# Fitting a nanobody to the antitoxin HigA

The surface this nanobody covers is a patch of helices and loops where hydrophobic side chains lie among polar and charged ones. It belongs to an addiction module antidote protein of the HigA family, from Enterobacterales.

Target sequence: MRTEGAEPTTVGEMLSEEFLKPLKMSVYELANRMGISYNRTMDILKNKSIIKESESLALSNILNTDAYFWLNLQEHHKNWSDFQTMHLRKKNP

Starting nanobody: QVQLQESGGGLVQPGGSLRLSCAASGFTSKVFMMSWVRQAPGEGREWVSSIFAASGKTYYDDSVKGRFTIARDNVKNTLYLLMDSLKSDDTAVYYCTTALQEEGTTGGHLVWGQGTQVTVSS

Backbone model:
Amino acid sequence: MRTEGAEPTTVGEMLSEEFLKPLKMSVYELANRMGISYNRTMDILKNKSIIKESESLALSNILNTDAYFWLNLQEHHKNWSDFQTMHLRKKNP
Amino acid sequence: QVQLQESGGGLVQPGGSLRLSCAASGFTSKVFMMSWVRQAPGEGREWVSSIFAASGKTYYDDSVKGRFTIARDNVKNTLYLLMDSLKSDDTAVYYCTTALQEEGTTGGHLVWGQGTQVTVSS
């Protein structure tokens, strides 16, 4: 029912905790398979920047997810974040 | 060869409930993740929910959180989606998908079922 609850899983958190760790895939291996730099991969894992559509497709192919899984996850967190911003400006129980 | 078969779709009035089932057979590898994805007429596919085998954690799209519940029966090798408080916007074909773990990777391609139609209308 409520969508304003706890912070949803970020792209970086999902990627590290549910994929890289269980698969024992290194950040270097992921970067290489995605065709992007190690530093860009770390930015994604640390949630320092939004992912591009091309990166979402690469992740879905490498990790065998639905093609839009990663972009949807990102949008979900953004919607939560926007809701929190609106909620903070309206501090009435 | 892994095969997925969805069932449980149908016509229901707004506010109603349905339980979708996805029977999985033919596994030669361990399940990594199972998901529900839906597609309304003329629209792209929309991720609904996932459950991860190793952690047991469940994840939901914001539009269905609190109304839908994903669950997995490892004994029967069946995935469920319990849908409550259905709205017209939930009308879609619902697909079950599975990612398998092969030698430290998710391996090949995502396995898809044929889909089951859910229609929410008065």

Residues are numbered sequentially along each chain, without an antibody scheme, and every change is to the binder. All structures are computed, and every gain, loss or tie is an estimate rather than a measurement.

## Round 1

Problem: What does Leu110→Ser in CDR3 do to the starting design?

Solution: Predicted affinity falls sharply. Leucine rests against target Asn64, Thr65 and Asp66, and the serine variant cannot be placed reliably. Serine may be too short to engage this loop.

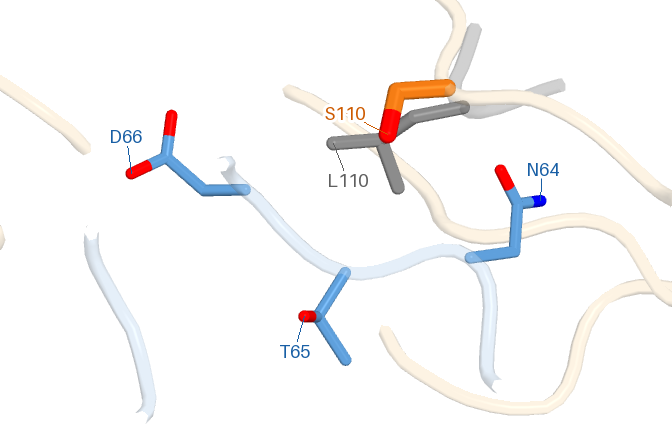
Leu110→Ser beside target Asn64, Thr65 and Asp66, with the old side chain gray, the new one orange and target residues blue. The close-ups each come from a single predicted structure, whose polar contacts are dashed; the text goes by what most predictions agree on, which may be fewer bonds.

## Round 2

Problem: How does Phe52→Met + Thr106→Tyr fare?

Solution: It comes out far behind in the prediction. In CDR2, Phe52 covers target Met14, Glu18 and Phe19, while Thr106 in CDR3 only grazes target Leu23. No dependable complex emerges. Losing the ring at 52 is a plausible cause, though either change could be responsible.

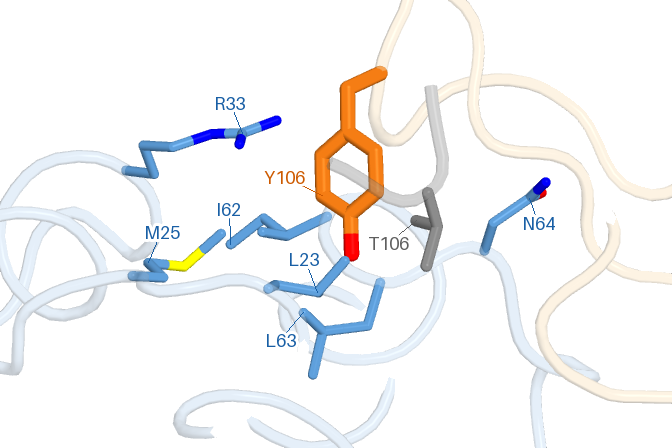
Thr106→Tyr, laid onto the earlier pose, near target Leu23, Met25, Arg33 and Asn64.

## Round 3

Problem: What follows from Phe52→His + His109→Gln?

Solution: The predicted effect is strongly negative, and the binder's placement becomes uncertain. His109 in CDR3 hardly meets target Asn64, so suspicion falls on position 52, where a polar ring may suit target Met14 and Phe19 poorly.

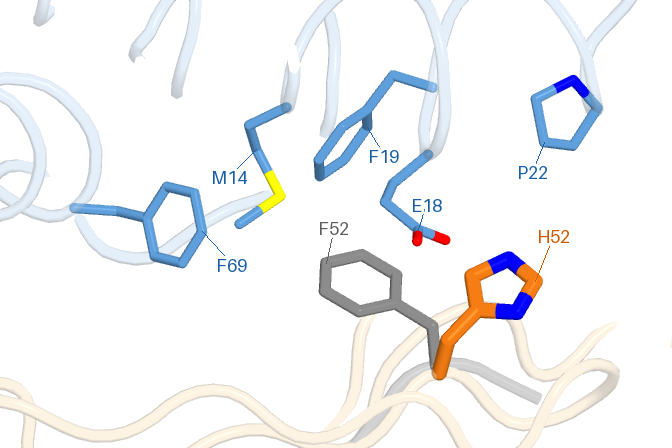
Phe52→His, superimposed on the earlier pose, with target Met14, Glu18 and Phe19.

## Round 4

Problem: What happens with Ser50→Val + Lys57→Asn, both in CDR2?

Solution: Predicted affinity rises, making this the running best. Where lysine only brushes target Glu18, Asn57 hydrogen-bonds to it, as an amide readily does with a carboxylate. Position 50 skims target Phe69 before and after, and binder Met33 gains contact with target Phe19. The two changes' contributions cannot be separated.

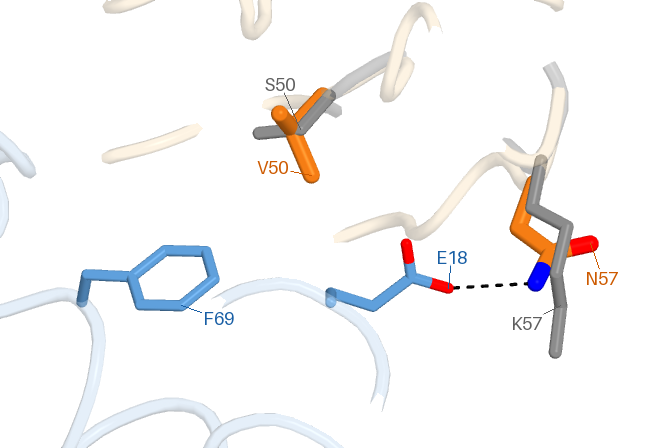
Ser50→Val + Lys57→Asn with target Glu18 and Phe69.

## Round 5

Problem: How does Phe32→Leu + Thr105→Tyr compare with the running best?

Solution: Predicted affinity decreases. In CDR1, Phe32 lies against target Phe19 and Leu23, but leucine keeps only Leu23. Tyr105 gives CDR3 a new contact with target Arg33, while binder Thr106 loses its backbone hydrogen bond to target Asn64 and binder Leu110 leaves target Thr65. The losses may outweigh the gain.

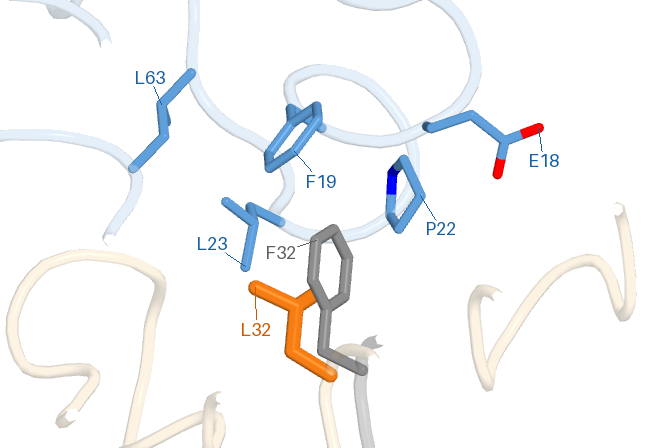
Phe32→Leu near target Phe19, Pro22 and Leu23.

## Round 6

Problem: What does Gly108→Leu in CDR3 do?

Solution: The predicted effect is positive, and the change is kept. Glycine scarcely reaches target Asn64, whereas leucine nestles against target Leu23, Leu63 and Asn64, hydrogen-bonding to the last through its backbone. Covering two hydrophobic side chains probably helps.

The binder also shifts. Its Phe32 meets target Pro22 and its Trp47 meets target Asp66, while its Thr106 trades contacts with target Leu23, Ile62 and Asn64 for a hydrogen bond to Glu29.

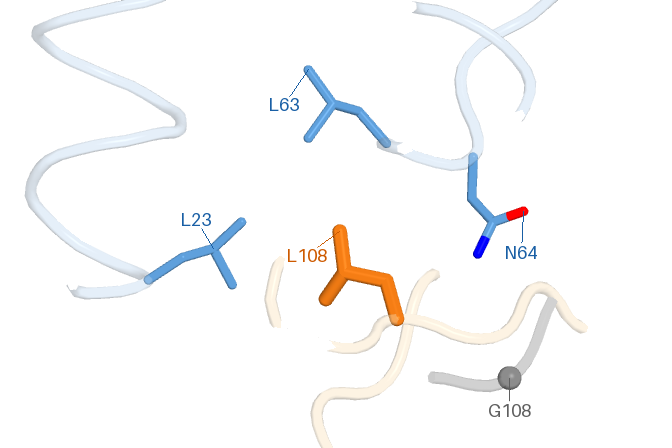
Gly108→Leu, with the old binder laid onto the new pose, beside target Leu23, Leu63 and Asn64.

## Round 7

Problem: Where does Phe32→Trp + Val50→Ala land?

Solution: Far behind in the prediction, without a trustworthy pose. Phe32 fits against target Phe19, Pro22 and Leu23, where tryptophan may be too bulky. Val50 has no steady target contact, but trimming it could matter indirectly.

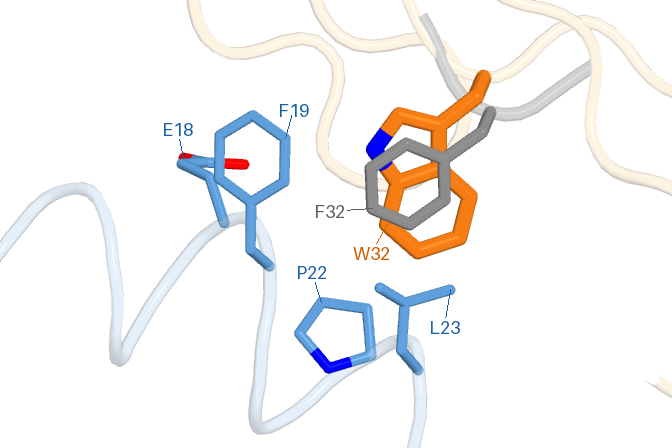
Phe32→Trp with target Phe19, Pro22 and Leu23.

## Round 8

Problem: What is the effect of Ser55→Arg + Leu108→Ile?

Solution: Predicted affinity falls steeply, and no clear binding mode remains. Ser55 in CDR2 hydrogen-bonds to target Glu18, and arginine may crowd that spot. Isoleucine, branching nearer the backbone, might also miss leucine's fit against target Leu23, Leu63 and Asn64.

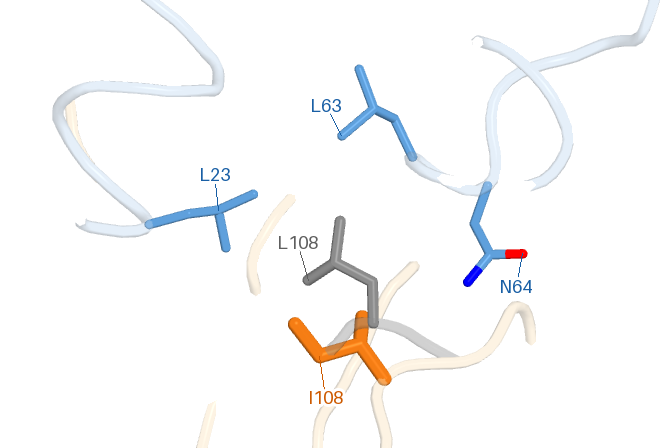
Leu108→Ile, overlaid on the earlier pose, beside target Leu23, Leu63 and Asn64.

## Round 9

Problem: What about Phe32→Arg + His109→Ser?

Solution: This variant is much less likely to bind, by the model, and its pose is unresolved. His109 has little contact to lose, so the likelier cause is a charge facing hydrophobic target Phe19, Pro22 and Leu23.

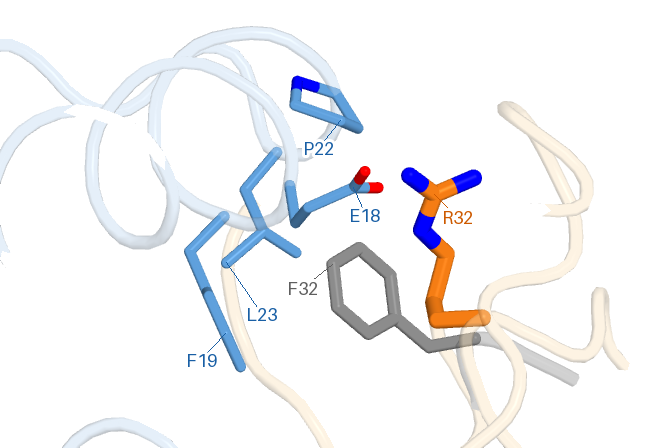
Phe32→Arg near target Glu18, Phe19, Pro22 and Leu23.

## Round 10

Problem: How does the design respond to Asn57→Arg + His109→Tyr?

Solution: The predicted effect is neutral, so the running best stands. Arg57 replaces the hydrogen bond to target Glu18 with a salt bridge, but also lies against target Arg2, whose like charge may cancel the benefit. Position 109 remains marginal, and binder Leu108 loses its packing against target Asn64.

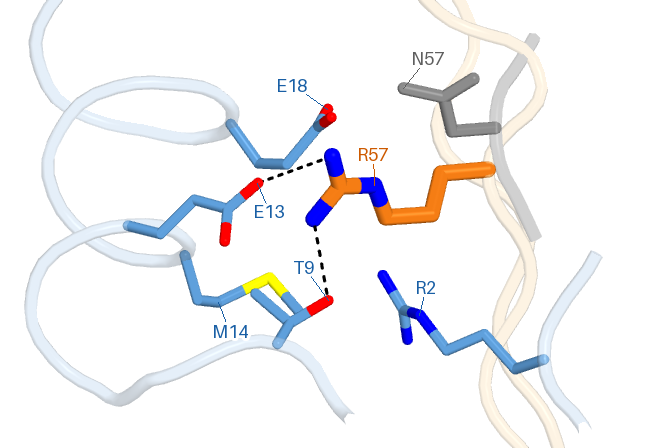
Asn57→Arg with target Arg2 and Glu18.

## Round 11

Problem: What comes of Val50→Ser + Thr106→Phe?

Solution: Predicted affinity decreases greatly. Phe106 gives up threonine's hydrogen bond to target Glu29 while spreading over target Leu23, Lys24, Met25, Glu29 and Arg33. Ser50 just grazes target Phe69. Packing is lost between binder Trp47 and target Asp66, and between binder Leu108 and target Asn64. These contacts do not readily explain so large a drop.

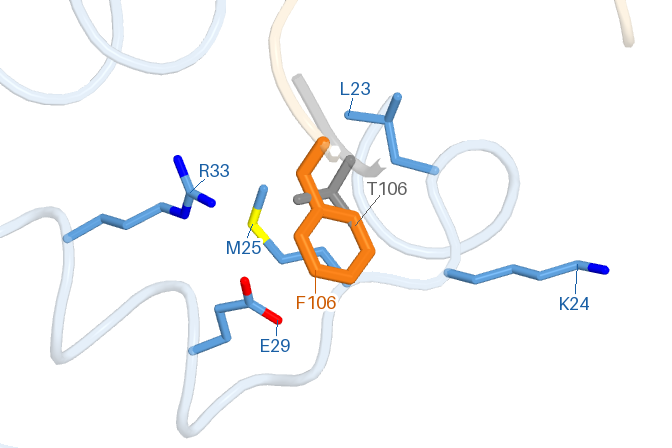
Thr106→Phe among target Leu23, Lys24, Met25, Glu29 and Arg33.

## Round 12

Problem: How does Thr106→Phe + Leu110→Pro fare?

Solution: Predicted affinity is about unchanged, and neither change is kept. Phe106 covers the same residues as in round 11, and proline preserves leucine's contact with target Asn64. This suggests that Val50→Ser drives the previous drop, unless proline compensates here.

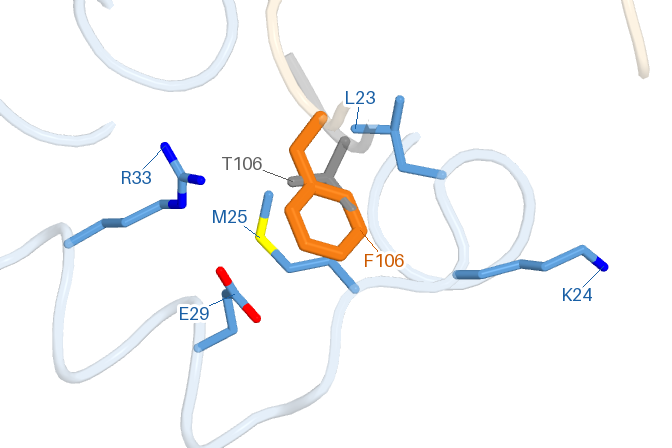
Thr106→Phe beside target Leu23, Lys24, Met25, Glu29 and Arg33.

## Round 13

Problem: What does Gly107→Asp + Leu110→Asn in CDR3 do?

Solution: It comes out ahead in the prediction and becomes the running best. Where glycine has no steady partner, Asp107 forms a salt bridge with target Arg33, which also gains a hydrogen bond from binder Thr106. Asn110 stays against target Asn64 and adds hydrogen bonds to its side chain and backbone. Either polar match could account for the gain.

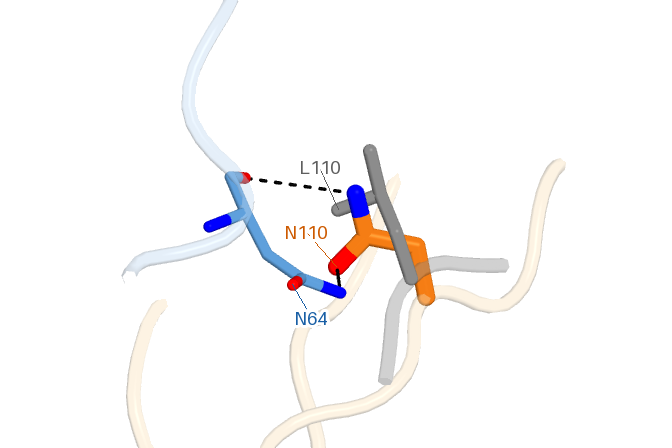
Leu110→Asn beside target Asn64.

## Round 14

Problem: What happens with Thr106→Trp + Asn110→Ala?

Solution: The predicted effect is negative. Tryptophan covers more residues and hydrogen-bonds to the backbone of target Lys24, but forfeits threonine's bonds to target Glu29 and Arg33. Alanine loses both bonds to target Asn64. Binder Leu108 also stops packing there, and binder Asp62 loses its bond to target His76. Bulk seems a poor substitute for these polar links.

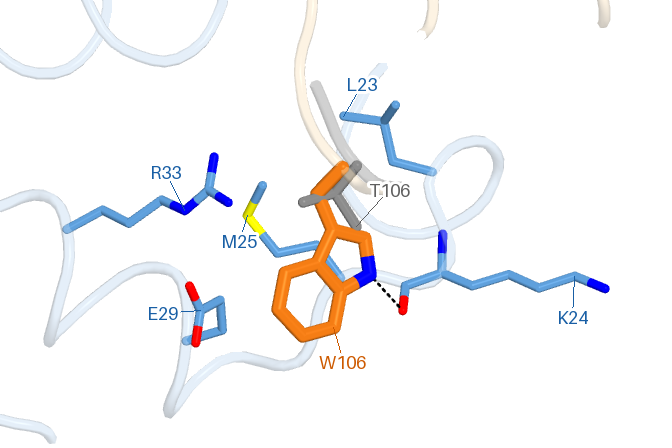
Thr106→Trp with target Lys24, Met25, Glu29 and Arg33.

## Round 15

Problem: How does Phe32→Leu + Ala54→Gly compare?

Solution: It comes out about level in the prediction and is not carried forward. Leucine here retains target Phe19, Pro22 and Leu23, and glycine in CDR2 sheds only a faint contact with Pro22. Binder Lys30, Tyr59 and Gln101 gain hydrogen bonds, perhaps offsetting those lost from Tyr59 to target Glu18 and from Asn110 to the target backbone.

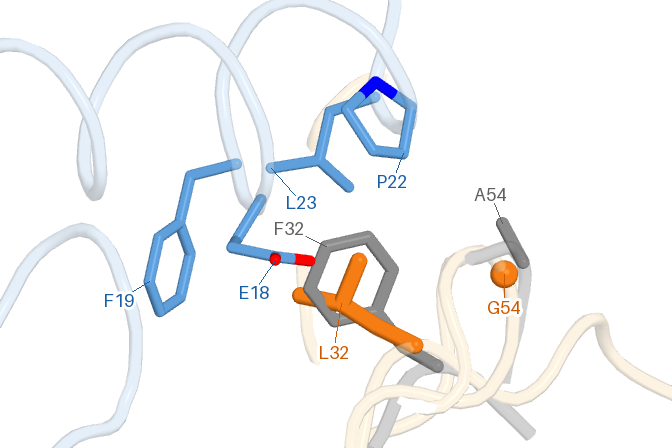
Phe32→Leu + Ala54→Gly near target Phe19, Pro22 and Leu23.

## Round 16

Problem: What follows from Phe32→Tyr + Asn110→Gln?

Solution: Predicted affinity falls a long way, leaving no credible pose. Tyrosine's hydroxyl may sit badly by target Phe19, Pro22 and Leu23, or glutamine's extra carbon may misalign the hydrogen bonds to target Asn64.

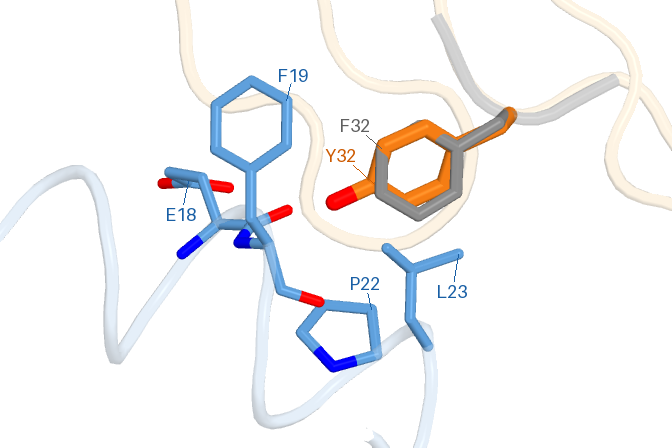
Phe32→Tyr, laid onto the earlier pose, with target Phe19, Pro22 and Leu23.

## What this target asks of a binder

The best design overall is that of round 13, carrying Ser50→Val + Lys57→Asn + Gly107→Asp + Gly108→Leu + Leu110→Asn. It comes out far ahead of the start in the prediction.

Final sequence: QVQLQESGGGLVQPGGSLRLSCAASGFTSKVFMMSWVRQAPGEGREWVSVIFAASGNTYYDDSVKGRFTIARDNVKNTLYLLMDSLKSDDTAVYYCTTALQEEGTTDLHNVWGQGTQVTVSS

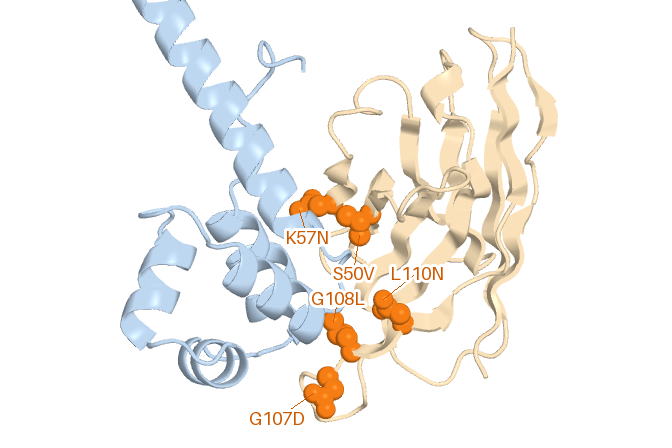
The final complex, with the target pale blue, the binder pale orange and side chains that differ from the start as orange spheres.

The predictions favor a hydrophobic center: binder Phe52 on target Met14 and Phe19, binder Phe32 on target Phe19, Pro22 and Leu23, and binder Leu108 on target Leu23 and Leu63. Leu108 is the only gain isolated by a single change, and leucine can also serve at 32 in one setting. Valine appears preferred at 50, for reasons the contacts leave open.

Around that center, they favor matched polar groups. Binder Ser55, Asn57 and Tyr59 hydrogen-bond to target Glu18, binder Thr106 to target Glu29 and Arg33, and binder Asn110 to target Asn64, while binder Asp107 offers Arg33 an opposite charge.

They disfavor serine at binder position 110. On the less certain evidence of paired changes, they also disfavor tryptophan, tyrosine or arginine at 32, methionine or histidine at 52, serine or alanine at 50, arginine at 55, isoleucine at 108, and alanine or glutamine at 110. Large aromatic rings at 106 can touch more of the target, yet no variant carrying one improves predicted affinity.